A lone tryptophan marks one edge of the binding site on this target, a KfrB domain-containing protein from an unclassified Methylobacter. Beside it, strands present isoleucine and methionine side chains, bordered by charged and polar residues. The structures and outcomes described here all came from computational prediction, and none was measured.

Target sequence: MKRRVIVMNGQKIVEAEIAGKWVVEKVSKAKGIKPGIYNLYLAIDADKTQALPGFIVHTDNNNVYQKTNQGLVKYDRTDFDNIGLGER

Starting minibinder, 92 residues: SLEEEKEEARESVIVVVRYSVKNPDNMRDMIKDFLEWFSLRELRLFKELAKEILEKVRRGEKIPNLEQYPREKVISIIELAIEVAEEVIRER

The predicted pose of the binder on its target:
């Protein structure tokens, strides 16, 4: 199931593609995420040996997603939980 | 690739319409805030794909993810989005 995050008008909107249509799953406050479309389904596994600057756009049960200057990357939730603040 | 960039621009137009329909009182400001994060290249592609979608809607063509909205509302919002994109380009 493909998912994306849309940040617009101060809102963070999680959408899933169901039967060729994007359906809203959740709406919350954007909390400092810059406006844009973040295609979570295109995220690349993060290189844990390289600290990339960026901001977190989304966290689900399995992954944490970070927007970097090199694109959207994802971390295994377990790896992220062990890292603590400021690590990347 | 250019094809991927055009597809992203097309999705951006659809997203703008879908969320402007829900936010009519602030739609111009919302669209401008959104487009101000686009590069000049992205803005030009957004405008190009918006015009393409606009012509399809004017002809009565059904566009996936937009077909549930009144045609006249979709037209009005896309016309506004093009105007705002041109404004953002001029301000660069």
């Amino acid at each position: 199931m493909k998912r994306r995050v849309i940040v617009m008008n101060g809102q963070k909107i999680v959408e899933a593609e169901i039967a060729g249509k994007w359906v809203v799953e959740k709406v919350s406050k954007a909390k400092g995420i810059k406006p844009g479309i973040y295609n979570l389904y295109l995220a690349i596994d993060a290189d844990k040996t390289q600290a990339l600057p960026g901001f977190i756009v989304h966290t689900d049960n399995n992954n944490v997603y970070q927007k970097t200057n090199q694109g959207l990357v994802k971390y295994d939730r377990t790896d992220f939980d062990n890292i603590g603040l400021g690590e990347r | 690739s250019l094809e991927e960039e055009k597809e992203e621009a097309r999705e951006s137009v659809i997203v703008v319409v879908r969320y402007s329909v829900k936010n009519p009182d602030n739609m111009r400001d919302m669209i401008k805030d959104f487009l101000e994060w686009f590069s000049l290249r992205e803005l030009r592609l957004f405008k190009e794909l918006a015009k393409e979608i606009l012509e399809k809607v004017r002809r009565g063509e059904k566009i996936p993810n937009l077909e549930q909205y009144p045609r006249e509302k979709v037209i009005s919002i896309i016309e506004l989005a093009i105007e705002v994109a041109e404004e953002v380009i001029r301000e660069r």

On the binder's first helix, V15 lay against target I6 and I37, while Y19 covered target I6 and I13 and hydrogen-bonded to E15. Binder E11 formed a salt bridge with target R4. Binder R18 also sat near R4, pairing with target E15 and bonding to the backbone of the tryptophan, W22.

On the second helix, M30 met target M8 and N9, F34 spanned target M8, P35, G36 and I37, and W37 leaned on target K34 and P35. From a binder loop, N65 bonded to the target's W22 backbone and E67 paired with its K21. Each step mutated the parent sequence, meaning the best binder up to that point.

## Step 1: V15W+W37D

V15W+W37D was predicted to be very harmful, and the binder could no longer be placed reliably. Tryptophan may have been too large for the valine's space against target I6 and I37, while aspartate offered little surface to K34 and P35. The two effects were not separated, and the parent sequence stayed.

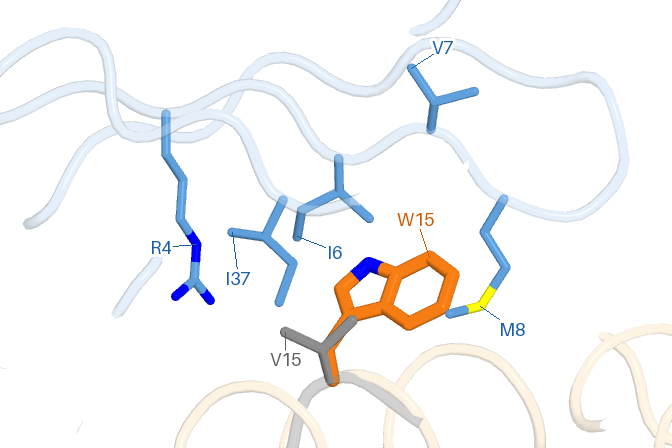
V15W laid onto the earlier pose, with the old side chain gray, the new one orange, and target residues including I6, M8 and I37 blue. Each close-up shows one of several predicted models, with close polar atoms joined by dashes; a bond that most other predictions lack is treated as absent in the text.

## Step 2: V15M+M30W+W37Y

With V15M+M30W+W37Y, predicted affinity fell sharply. No dependable binding arrangement emerged. Larger side chains facing target I6 and I37, and M8 and N9, may have crowded the interface, although the smaller ring beside K34 and P35 could also have contributed. The mutations were discarded.

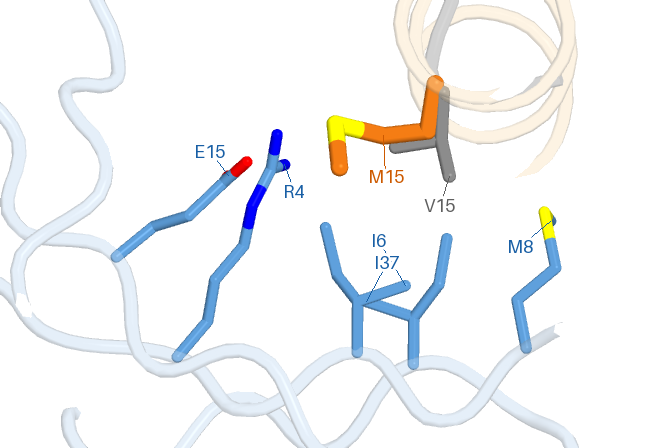
V15M superimposed on the earlier pose, near target I6, M8 and I37.

## Step 3: W37E+P64V

W37E+P64V was predicted to be helpful, and both mutations were carried forward. Binder E37 rested against target K34 and P35 as the tryptophan had, suggesting that a ring was unnecessary there. Glutamate's methylenes can supply contact while its charge complements a nearby lysine.

Binder V64 grazed target G20, where proline had made no lasting contact, and binder N23 gained a hydrogen bond to target N9. Neither mutation could be credited alone.

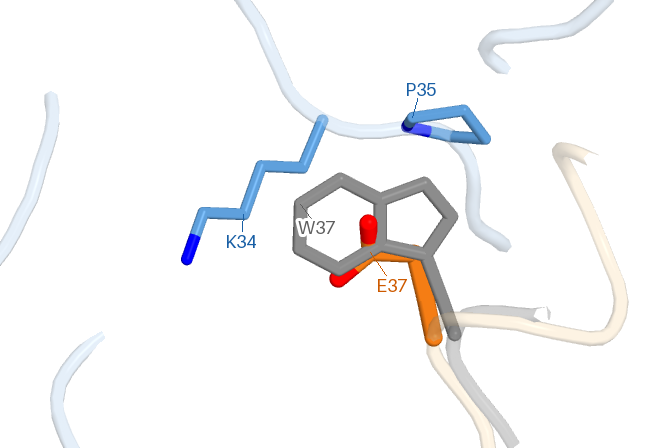
W37E beside target K34 and P35.

## Step 4: E8Q+Q68E

Predicted affinity rose with E8Q+Q68E, which joined the parent sequence. Neither position had engaged the target steadily before. Now binder E68 formed a salt bridge with target K21, and Q8 brushed target N39. The bond from binder N65 to the target W22 backbone returned, while binder Y19 lost a contact with target M8. The new charge pair was a plausible source of the gain, though it was not tested alone.

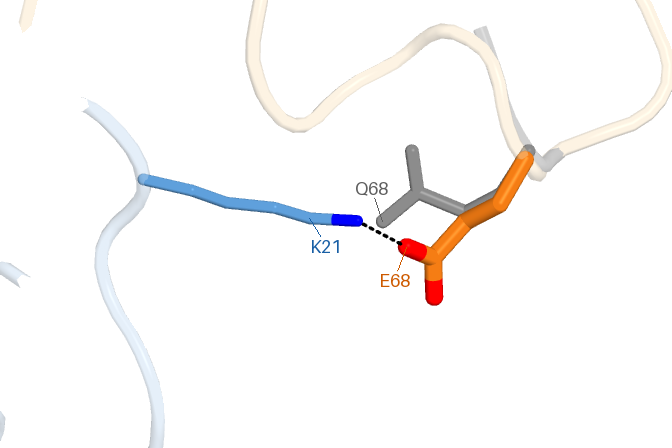
Q68E beside target K21.

## Step 5: N23A+F34I

N23A+F34I was predicted to destabilize the complex and was dropped. Binder position 23 stayed in faint contact with target N9. Isoleucine at 34, however, reached only I37 of the target patch that phenylalanine had covered.

Binder R18 lost its bond to target W22, and E37 left target K34 and P35. New contacts from binder Q8, E11 and D33 to target L42, W22 and P35, respectively, apparently did not compensate.

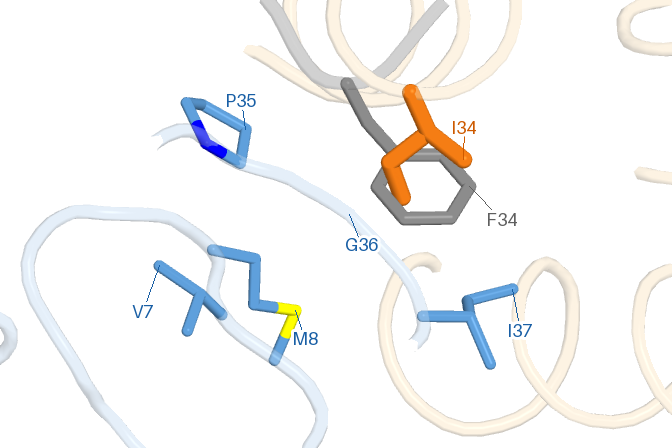
F34I facing target M8, P35, G36 and I37.

## Step 6: E37D+E68T

A large fall in predicted affinity followed E37D+E68T. One methylene shorter than glutamate, binder D37 only skimmed target K34 and no longer reached P35. T68 gave up the salt bridge to target K21, although binder N65 moved against that lysine. Lost reach and lost charge pairing probably both mattered, and the parent sequence kept its glutamates.

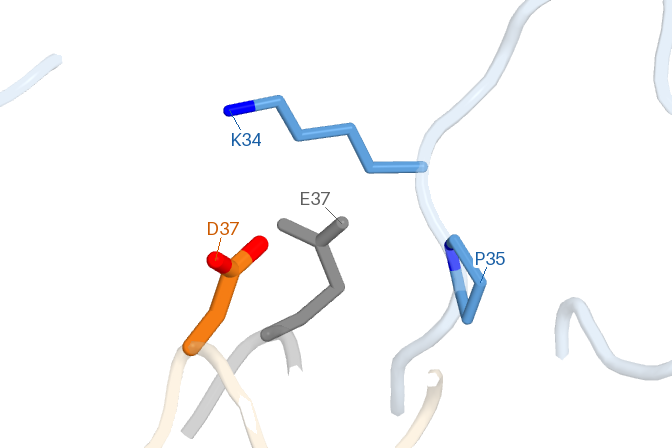
E37D next to target K34 and P35.

## Step 7: Y19N+F34W+E37Y

Y19N+F34W+E37Y was predicted to be severely harmful and was not kept. The model gave no trustworthy placement, so only the old contacts offered clues. Asparagine removed the ring covering target I6, I13 and E15, tryptophan may have overfilled the space by M8 and G36, and tyrosine removed the negative charge near K34.

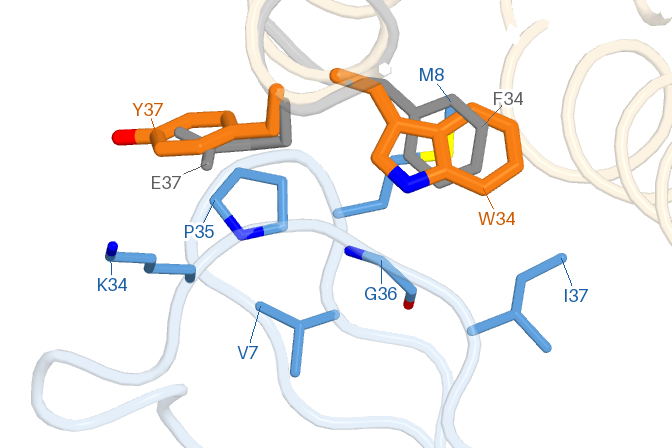
F34W+E37Y laid onto the earlier pose, with target M8, K34, P35, G36 and I37.

## Step 8: D33E+F34A

Predicted affinity dropped steeply with D33E+F34A, leaving the parent sequence unchanged. Of the phenylalanine's broad footprint, alanine retained only a glancing contact with target M8. Binder E33 sat more firmly against target P35 than aspartate had, but binder E37 lost its own contact there. Uncovering the nonpolar patch seemed the likeliest cost.

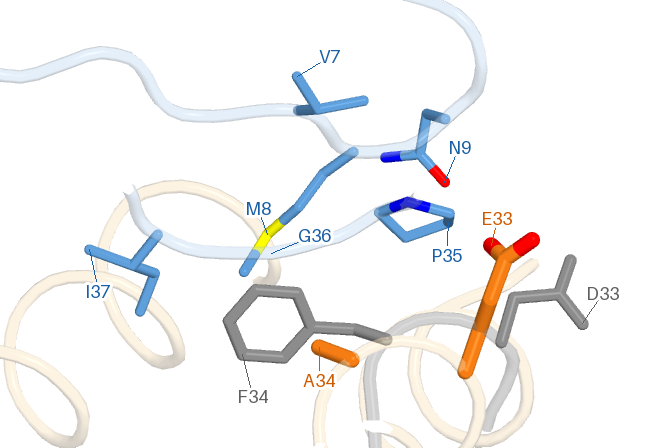
D33E+F34A near target M8, P35, G36 and I37.

## Step 9: R18E+Y19F+M30S

R18E+Y19F+M30S was predicted to stabilize the complex, and the variant became the parent sequence. Lacking the hydroxyl that had bonded to target E15, binder F19 shifted from I6 and E15 toward M8, N9 and Q11, still touching I13. Binder S30 gave up methionine's contact with target M8 but hydrogen-bonded to N9.

R18E removed a positive charge near target R4, yet sacrificed the links to E15 and W22 and put an acid near E15. Elsewhere, binder E11 gained contact with target I37 and a hydrogen bond to N39, binder N23 bonded to target Q11, and binder N26 lost its bond to target N9. The benefit belonged to the combination, and E18 itself may not have helped.

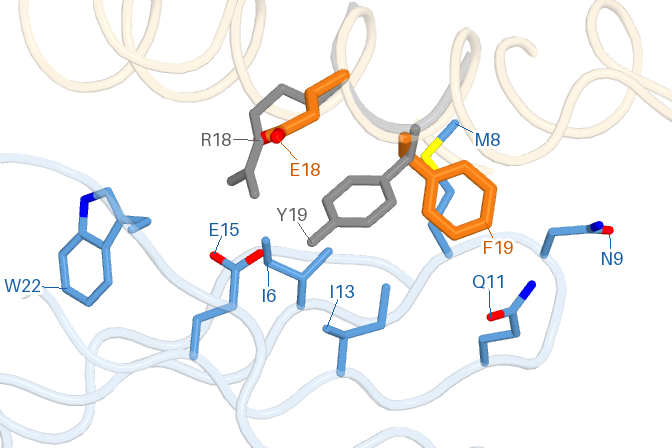
R18E+Y19F among target I6, M8, N9, Q11, I13, E15 and W22.

## Step 10: S12N+D25S

S12N+D25S was predicted to be harmful and was set aside. Binder N12 made fuller contact with target I37 than serine had, while position 25 remained at the fringe of target N9. These contacts did not explain the decline.

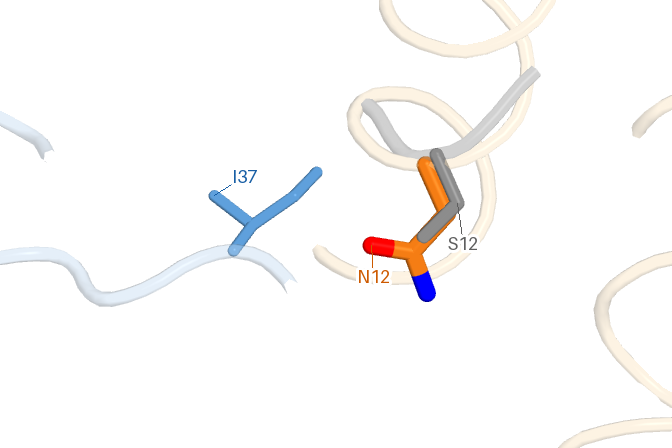
S12N beside target I37.

## Step 11: F34I+E37L

F34I+E37L was predicted to destabilize the complex greatly, and neither mutation was retained. This time binder I34 met target M8, P35 and G36 but missed I37, so isoleucine again covered only part of the patch. Binder L37 held target P35 but lost K34, consistent with that lysine preferring an acidic neighbour to leucine. On the other helix, binder E11 lost its hold on target R4, I37 and N39.

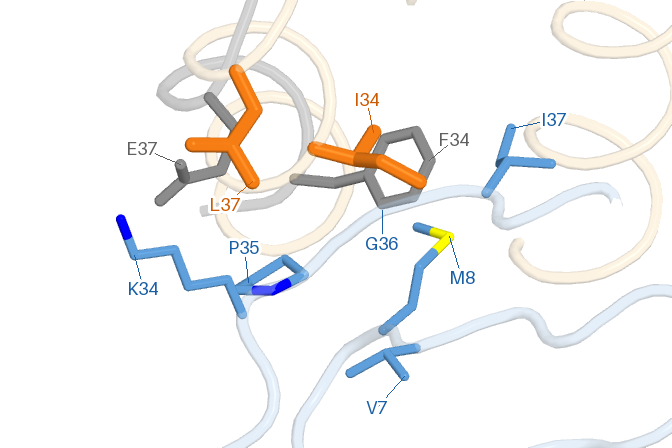
F34I+E37L with target M8, K34, P35, G36 and I37.

## Step 12: F19Y+D33E

F19Y+D33E was predicted to be harmless but no better, so the parent sequence stood. Tyrosine returned to target I6, I13 and E15, restoring the hydrogen bond to E15. Binder E33 settled against target P35, and binder N23 lost its bond to target Q11. Either ring appeared workable at position 19, and the tolerance of D33E here pointed to F34A as the main liability in step 8.

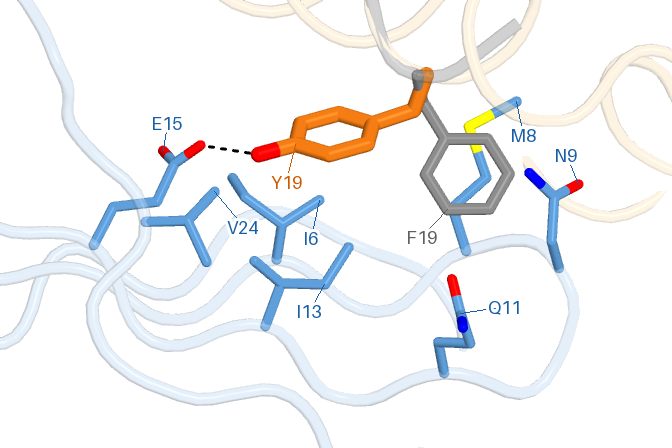
F19Y among target I6, M8, N9, Q11, I13 and E15.

## Step 13: E11L+F19Y+I31L

With E11L+F19Y+I31L, predicted affinity fell far below that of the parent sequence, which was retained. The binding mode became uncertain. Leucine could not reproduce binder E11's salt bridge to target R4 or its hydrogen bond to N39. Since F19Y had just been tolerated, that loss was a reasonable suspect, though changing binder I31, in marginal contact with target M8, might have disturbed helix packing.

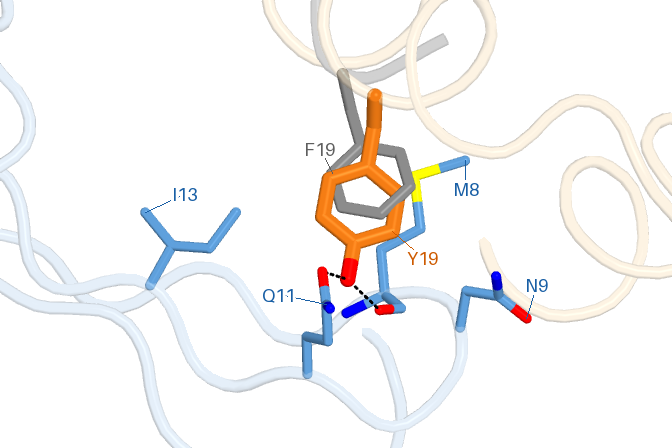
F19Y near target M8, N9, Q11 and I13.

## Step 14: S12W+K22I+S30H

S12W+K22I+S30H was predicted to be highly damaging and went no further. No convincing complex was obtained. Binder S12 and K22 had only grazed target I37 and V24, respectively, while S30 had bonded to N9. Rings in place of the two serines may have been too bulky, but the cause remained unresolved.

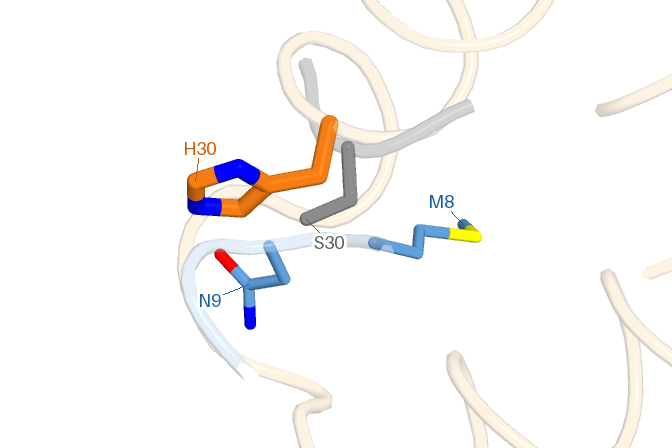
S30H beside target M8 and N9.

## Step 15: E11K+S30A

E11K+S30A lowered predicted affinity greatly and was rejected. Binder K11 hydrogen-bonded to target Y41, abandoning the glutamate's contacts with R4, I37 and N39, as might be expected of a positive charge placed near arginine. Binder A30 still touched target N9 but had no hydroxyl to bond with it. Binder N23, V64 and N65 also lost interactions with target Q11, K21 and W22, respectively, suggesting a wider loosening.

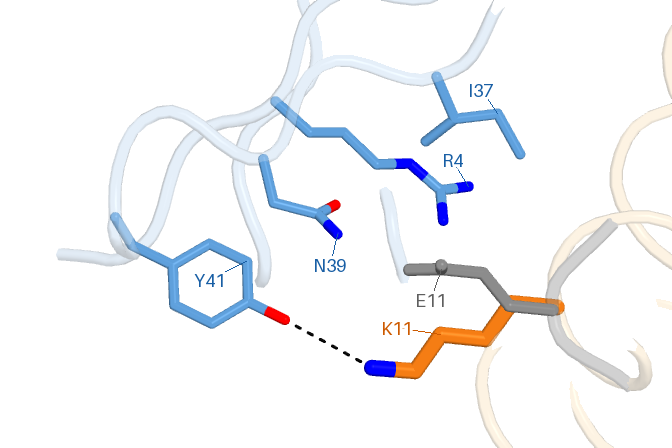
E11K with target R4, I37, N39 and Y41.

## Step 16: V15Y+F34V

For V15Y+F34V, the prediction was a much less stable complex, and the parent sequence stayed. The binder found no well-defined position. The pair added bulk against target I6 and I37 while removing it over M8, P35 and G36, probably mismatching the shape of the surface.

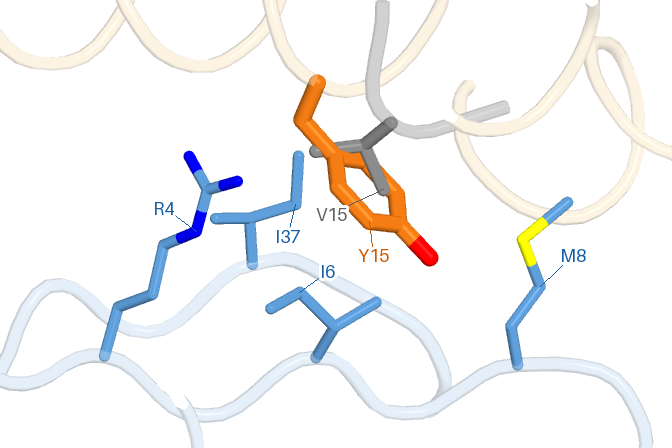
V15Y near target R4, I6, M8 and I37.

## Step 17: F19Y+F34Y

F19Y+F34Y was predicted to be very harmful and was not adopted. Two added hydroxyls were enough to leave the binder without a reliable placement. Given step 12, F34Y was the more likely cause: the largely nonpolar patch of target M8, P35, G36 and I37 may have offered its hydroxyl neither room nor a partner.

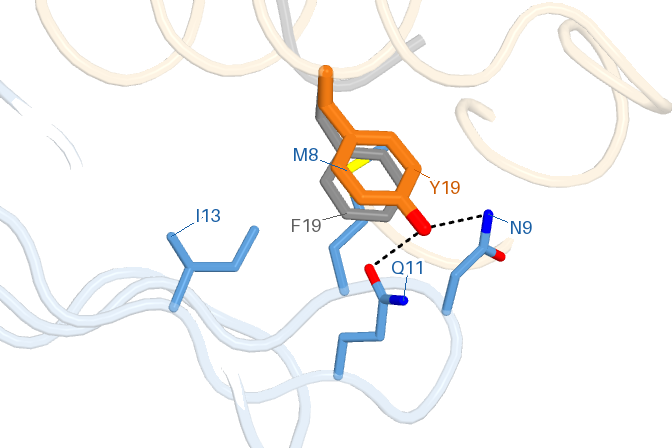
F19Y alongside target M8, N9, Q11 and I13.

## Step 18: S30V+F34Y+N65D

Predicted affinity plunged with S30V+F34Y+N65D, and the mutations were discarded. The arrangement of the complex was again unresolved, adding to the suspicion of tyrosine at 34. However, valine also removed the hydroxyl that bonded to target N9, and aspartate, unable to donate a side-chain hydrogen bond, may have broken the link to the target W22 backbone.

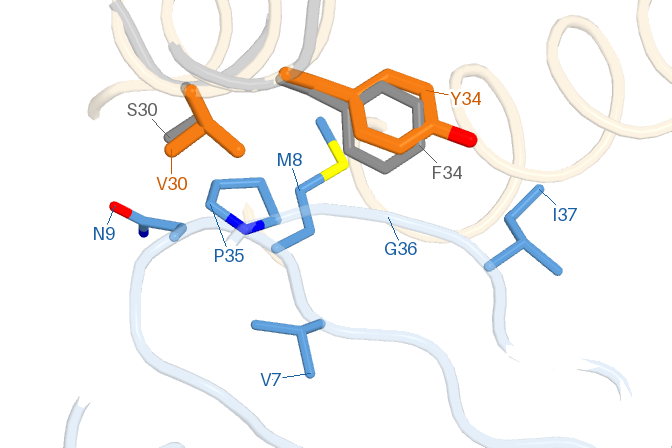
S30V+F34Y overlaid on the earlier pose, with target M8, N9, P35, G36 and I37.

## Step 19: S30V+E68G

S30V+E68G left predicted affinity about level and did not replace the parent sequence. Binder V30 traded the hydrogen bond to target N9 for packing against M8 and N9, and binder V16 also reached M8. The salt bridge from binder position 68 to target K21 disappeared, as did the bond from binder N23 to target Q11. Either those polar links were dispensable or the added nonpolar contact offset their loss.

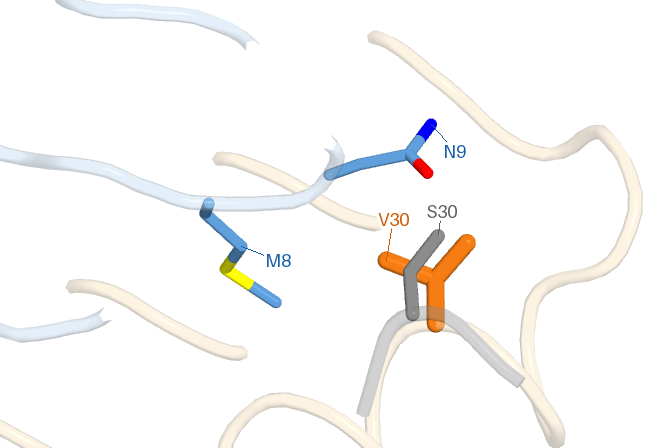
S30V beside target M8 and N9.

## The resulting design

The best design came from step 9 and carried E8Q+R18E+Y19F+M30S+W37E+P64V+Q68E. It was predicted to bind far better than the starting design, with a confidently modelled interface.

Final sequence: SLEEEKEQARESVIVVVEFSVKNPDNMRDSIKDFLEEFSLRELRLFKELAKEILEKVRRGEKIVNLEEYPREKVISIIELAIEVAEEVIRER

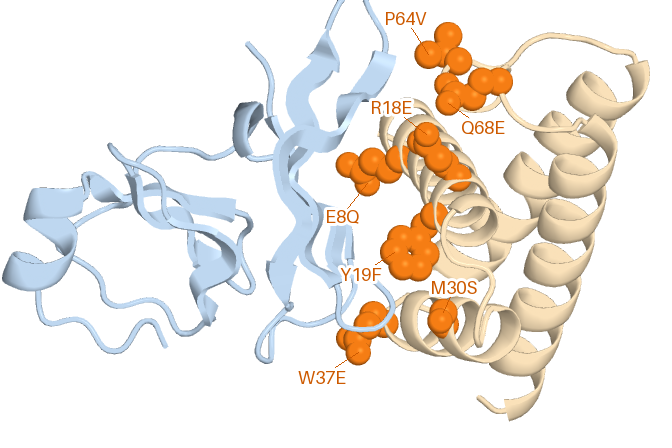
The final complex, with the target pale blue, the binder pale orange and side chains that differ from the start as orange spheres.

## What the target wants from a binder

The predictions favored a closely fitted nonpolar centre, with a compact valine at binder position 15 against target I6 and I37, and phenylalanine at 34 across target M8, P35, G36 and I37. Every variant that changed either residue fared worse, although each carried other mutations too. Position 19 suited an aromatic ring over target I13, either phenylalanine or tyrosine. At 30, serine or valine was accommodated beside target N9.

Around that centre, the predictions favored glutamates near the target's basic residues: binder E11 at R4, E37 at K34 and P35, and, less strictly, E68 at K21. The best design also kept an asparagine at 65 bonded to the target W22 backbone.

The changes to avoid, judging from these combined mutations, were added bulk at binder position 15, smaller, larger or hydroxyl-bearing replacements at 34, rings at 30, loss of the acid at 11, and aspartate, leucine or tyrosine at 37. Extra contact at the periphery did not make up for predicted losses at the centre.